Recognition of Peptidase C26 by a nanobody

The target was Peptidase C26 from Campylobacterales, possibly a single domain of the protein. Its site combined a helical surface bearing polar, charged and aromatic side chains with the neighbouring loops and a short stretch of strand. All structures and binding outcomes described here were predicted by computation, and none came from an experiment.

Target sequence: MSWLHHRPTIIVTGPKKGFVSRFFIIFSLFLCGARTKIITPNKPYDDLDMDGLLISGGNDLYNAFIEDKTCKIEDVISYERDVLEYKLLNKAVENNKPVFGICRGYQLINIFFGGELCKDIRRDGYDYKYTPLPWKTISVTKGGILDTCLKTSSLKINTLHHQAVQKLPESFKLEAVDKYNIIQSISKKDENNLIFGVQWHPEYLFYKKQHLKIFKIFVDTVKSKLKN

Starting nanobody sequence: QVQLQESGGGLVQPGSSLRLSCAASGFTFDDYSMHWVRQAPGKGPEWVSSILTSGTVTNYATSVKGRFSISRDNPSKTLYLQMNSLRPEDSAVYYCAASLFYLPPYGSLRFEYRGQGTQVTVSS

Numbering runs sequentially along each chain and follows no antibody scheme. At the start, the binder's CDR1 formed a salt bridge from D31 to target K87, CDR2 lay against target N90, V93, E94 and F112, and CDR3 paired its backbone with target F112 and reached toward target E170. Each mutant was made from the current lead, initially this design, and compared with it.

1. S54G, in CDR2, was predicted to be helpful. Glycine gave up serine's side-chain hydrogen bond to target E94 but kept the backbone one. Binder G55 and T56 gained bonds to E94, while binder T53 lost its own and binder Y106 lost one to target L168. Glycine's flexibility probably let the loop curl around the carboxylate. This mutant became the current lead.

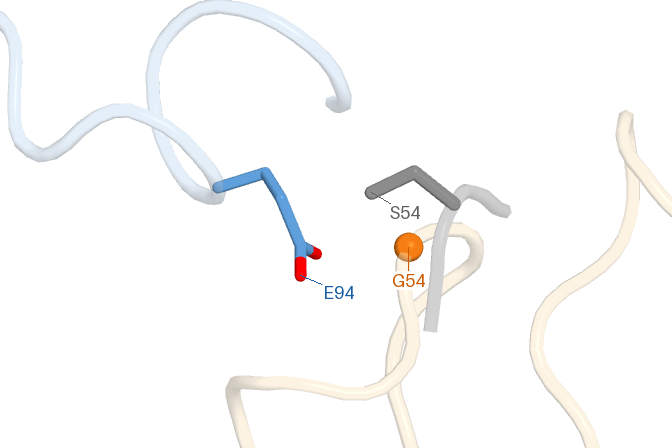
S54G beside target E94, with the old side chain gray, the new one orange and target residues blue. The close-ups each come from a single predicted structure, whose polar contacts are dashed; only those that persist from model to model count as bonds in the text.

2. F101L, in CDR3, was predicted to be very harmful. Phenylalanine had rested against target F112, and with leucine no reliable binding arrangement emerged. The smaller side chain may have been unable to replace the ring's broad contact.

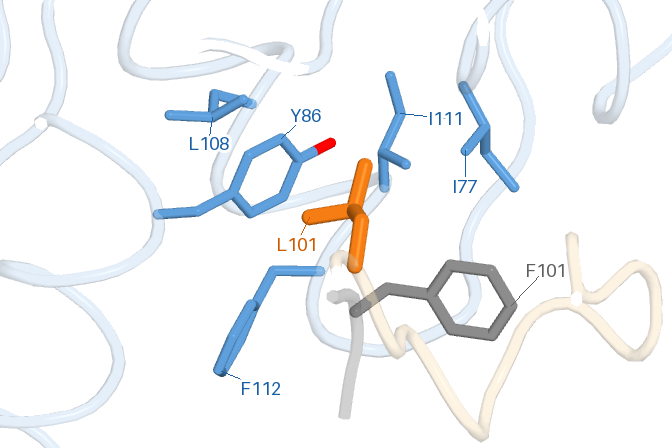
F101L laid onto the earlier pose, near target Y86, I111 and F112.

3. For L103Y, also in CDR3, the predicted effect was severely harmful. Leucine had touched target F113 while its backbone bonded to that of target F112. The mutant could not be placed with confidence, perhaps because a rigid ring fitted poorly beside the paired backbones.

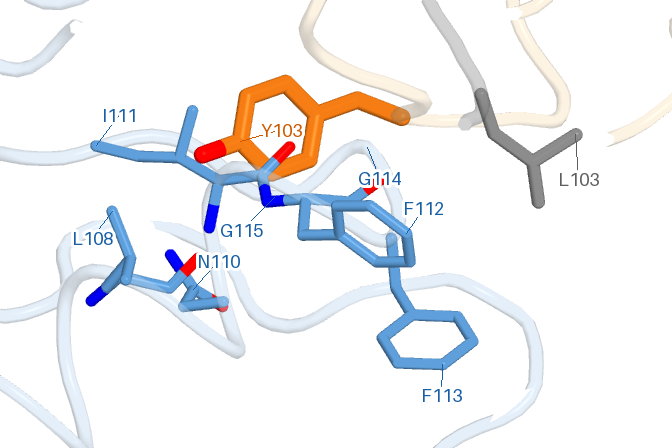
L103Y laid onto the earlier pose, near target F112, F113 and G114.

4. The CDR2 mutation T53Q was computed to be very harmful. Threonine had sat against target N90, whereas glutamine left the complex uncertain. There may have been too little room for a longer side chain so near the helix.

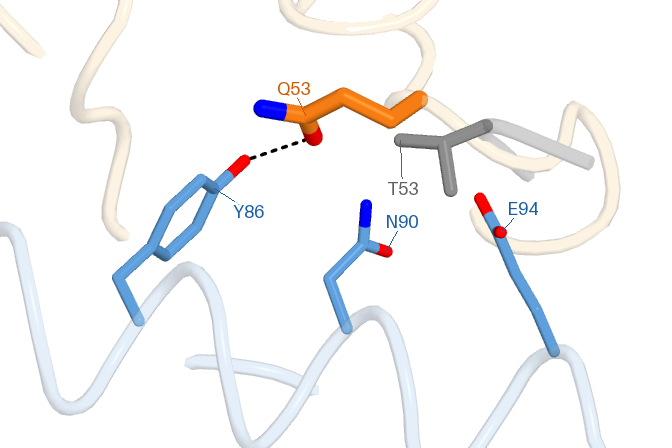
T53Q with target Y86, N90 and E94.

5. T53A, at the same position, was predicted to be helpful. Packing against target N90 gave way to a hydrogen bond from the binder's backbone, suggesting that the smaller residue allowed a closer approach. Binder Y106 also gained bonds to the backbone of target L168 and E170, although binder V57 left target E94. The mutation joined S54G in the current lead.

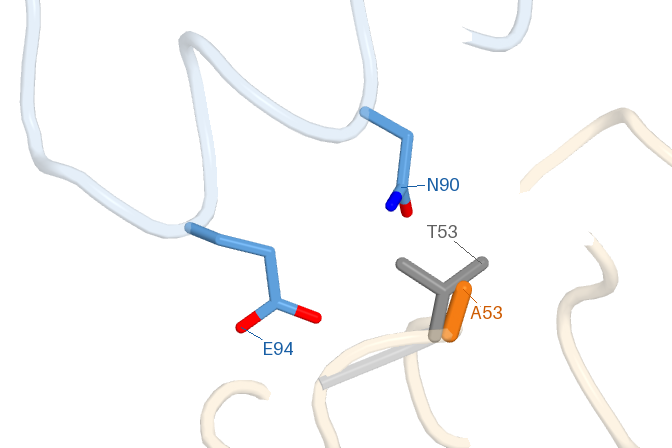
T53A with target N90 and E94.

6. L103T, in CDR3, came out as strongly harmful in the prediction. Leucine's contacts with target F112 and F113 were replaced by no dependable arrangement. Threonine is shorter and more polar, and probably could not cover F113 as leucine had.

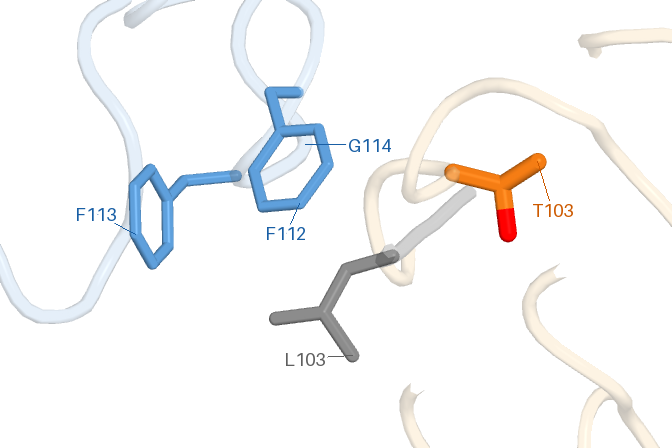
L103T laid onto the earlier pose, near target F112, F113 and G114.

7. The neighbouring mutation Y102M was predicted to be very harmful. Tyrosine had lain against both target F112 and F113, with a backbone bond to the former. The methionine mutant had no trustworthy placement, suggesting that a flexible chain was a poor substitute for a ring against two phenylalanines.

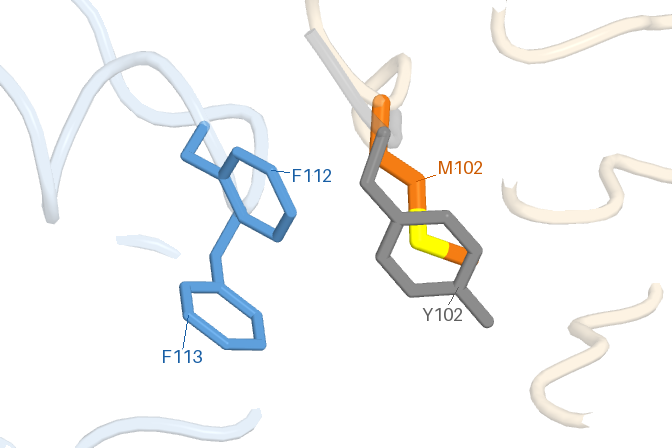
Y102M with target F112 and F113.

8. L52H, in CDR2, had a strongly harmful predicted effect. Leucine had contacted target V93, E94 and F112. Histidine instead touched and hydrogen-bonded to target Y86 and F112, the latter through its backbone, and the nanobody shifted. Binder T56 and V57 gained packing, but binder D31 lost its salt bridge to target K87, and binder G54 and G55 their bonds to target E94. The new contacts apparently did not repay these losses.

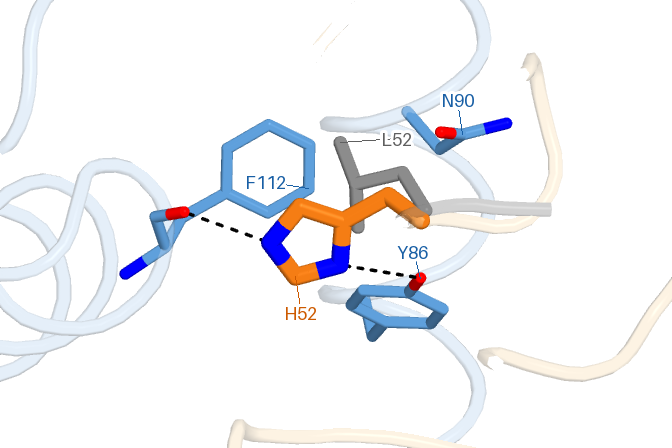
L52H with target Y86, N90 and F112, the old binder laid onto the new pose.

9. Y106H, in CDR3, was predicted to be harmless, leaving binding about unchanged. Tyrosine had leaned on target E116 and K167 and bonded to the backbone of target L168 and E170. Histidine lay against E170 instead, and binder E112 gained a hydrogen bond to target Y79. The exchange seemed even, and the current lead was retained.

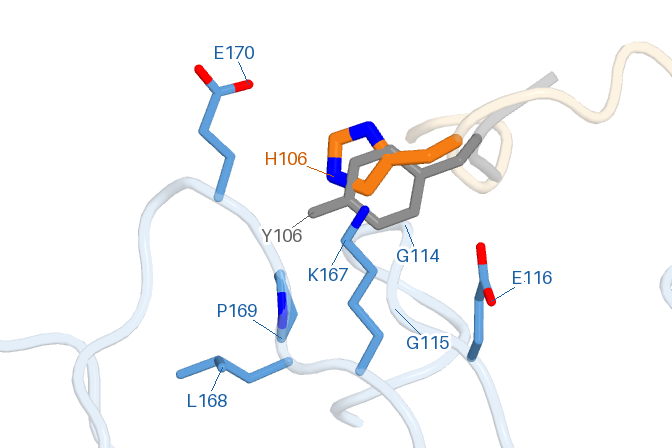
Y106H with target E116, K167, L168 and E170.

10. The prediction for G55A, in CDR2, was that it would be harmful. The backbone bond to target E94 survived, and binder Y106 even gained contacts with target G114 and L168, so the contacts did not explain the result. The added methyl group may have strained the turn.

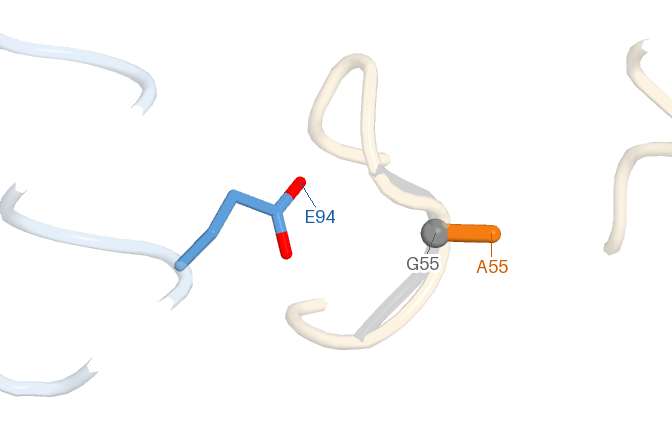
G55A with target E94.

11. L103R, in CDR3, was predicted to be harmful. Arginine formed a salt bridge with target E170 but gave up leucine's backbone bond to target F112 and its packing against target F113. Binder L52 also lost contact with target E94 and F112. Gains elsewhere, including a bond from binder S33 to target N90, apparently could not offset the loosened hydrophobic centre.

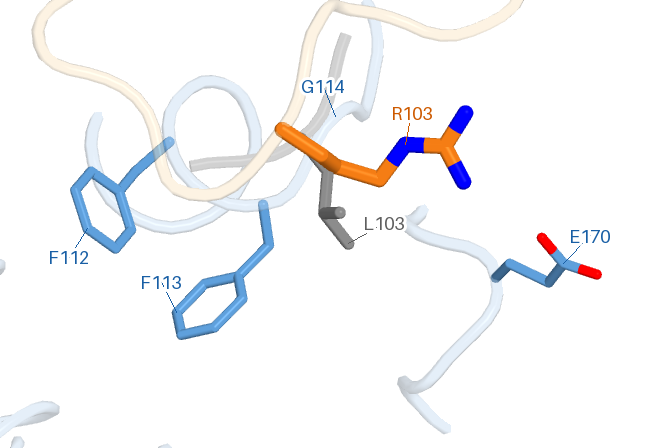
L103R with target F112, F113, G114 and E170.

12. Y106K, in CDR3, was computed to be helpful. Lysine surrendered tyrosine's contacts with target E116, K167 and L168, and lay along target E170, forming a salt bridge. A flexible, positive side chain probably suited this acidic loop residue, and from here could reach it without disturbing the centre. The mutation was carried into the current lead.

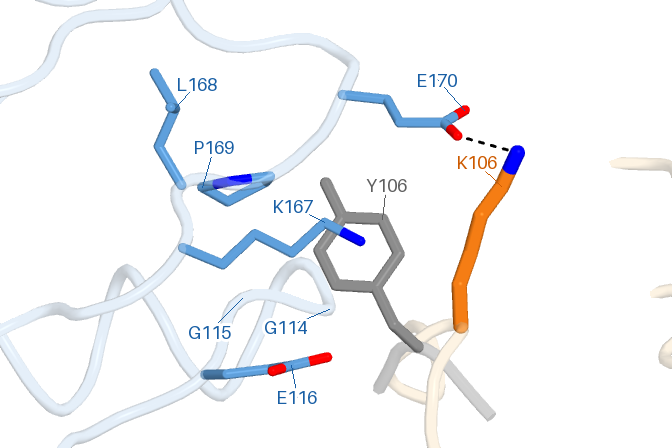
Y106K with target E116, K167, L168 and E170.

13. S33D, in CDR1, was predicted to be very harmful. Serine had only grazed target N90, yet with aspartate no convincing complex was found. So slight a contact explained little, though a charge may have been costly to bury there.

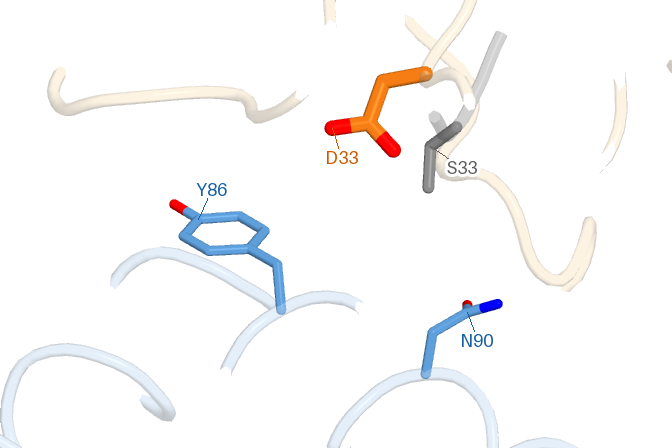
S33D with target Y86 and N90.

14. F111Y, in the binder's CDR3, had a severely harmful predicted effect. Neither residue touched the target consistently. However, binder L103 lost a backbone bond to target G114, and binder P105 and K106 lost packing against target E116 and E170 respectively, while binder R110 met target E74. The added hydroxyl may have acted indirectly by reshaping the loop.

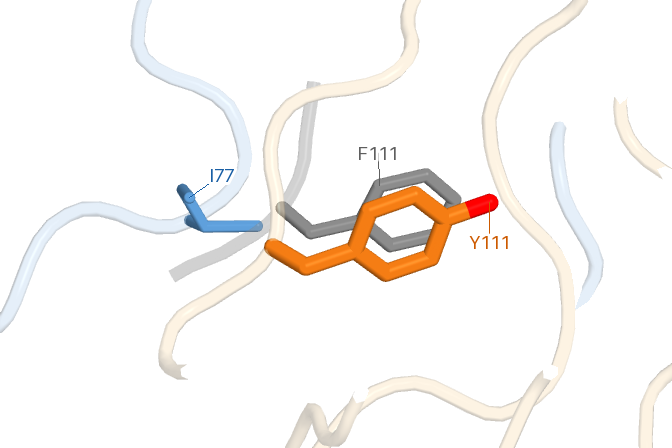
Binder F111Y with target I77.

15. L52Y, in CDR2, was predicted to be highly harmful. Leucine had nestled among target N90, V93, E94 and F112, while the mutant's position could not be established. Tyrosine was probably too bulky for this niche.

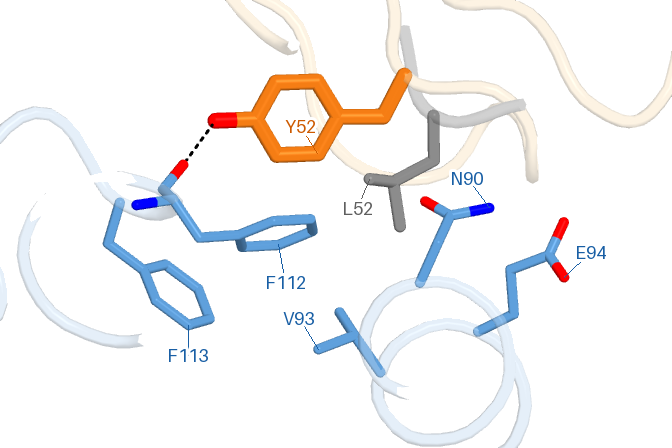
L52Y with target N90, V93, E94 and F112.

16. G54A, also in CDR2, was computed to be very harmful. Alanine kept the backbone bond to target E94 and added packing there, and binder A53 gained a bond to it too. Only the contact of binder F101 with target I111 was lost, which hardly explained so large a decline. Since serine also ranked below glycine, the turn may have needed a backbone shape that glycine adopts most easily.

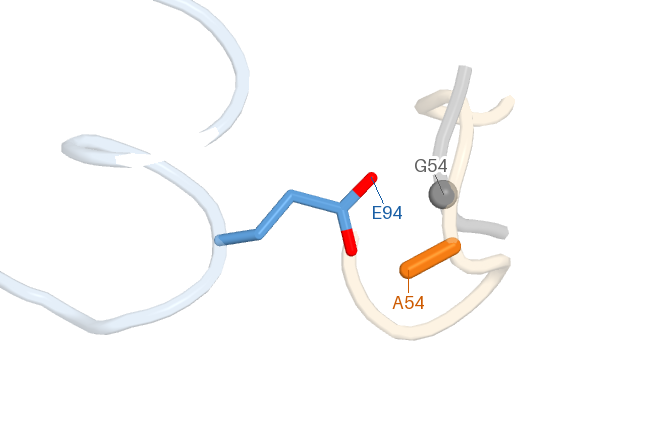
G54A with target E94.

The best design carried T53A, S54G and Y106K. Its predicted binding was far better than that of the start, and its interface was modelled with confidence.

Final nanobody sequence: QVQLQESGGGLVQPGSSLRLSCAASGFTFDDYSMHWVRQAPGKGPEWVSSILAGGTVTNYATSVKGRFSISRDNPSKTLYLQMNSLRPEDSAVYYCAASLFYLPPKGSLRFEYRGQGTQVTVSS

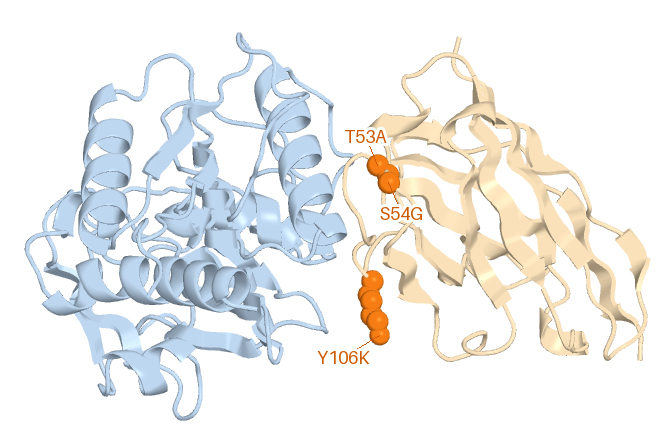
The whole final complex, with the target pale blue, the binder pale orange and the side chains that differ from the start as orange spheres.

The predictions favored a binder that covered target F112 and F113 with closely fitted hydrophobic side chains: aromatic rings at binder positions 101 and 102, and leucines at 52 and 103. CDR3 backbone bonds to target F112 and G114 accompanied this packing. Around that centre, they favored a compact CDR2 turn of A53, G54, G55 and T56, offering its backbone to target N90 and E94. Salt bridges flanked the site, from binder D31 to target K87 and from binder K106 to target E170.

The predictions disfavored rings at binder position 52, a long side chain at 53, and even a methyl group at 54 or 55. They also went against removing the rings at 101 and 102, or placing an aromatic, small polar or charged residue at 103. Binder S33 and F111 were better left unchanged despite making little or no contact, and a new hydrogen bond or salt bridge brought no predicted benefit when it disturbed the hydrophobic centre.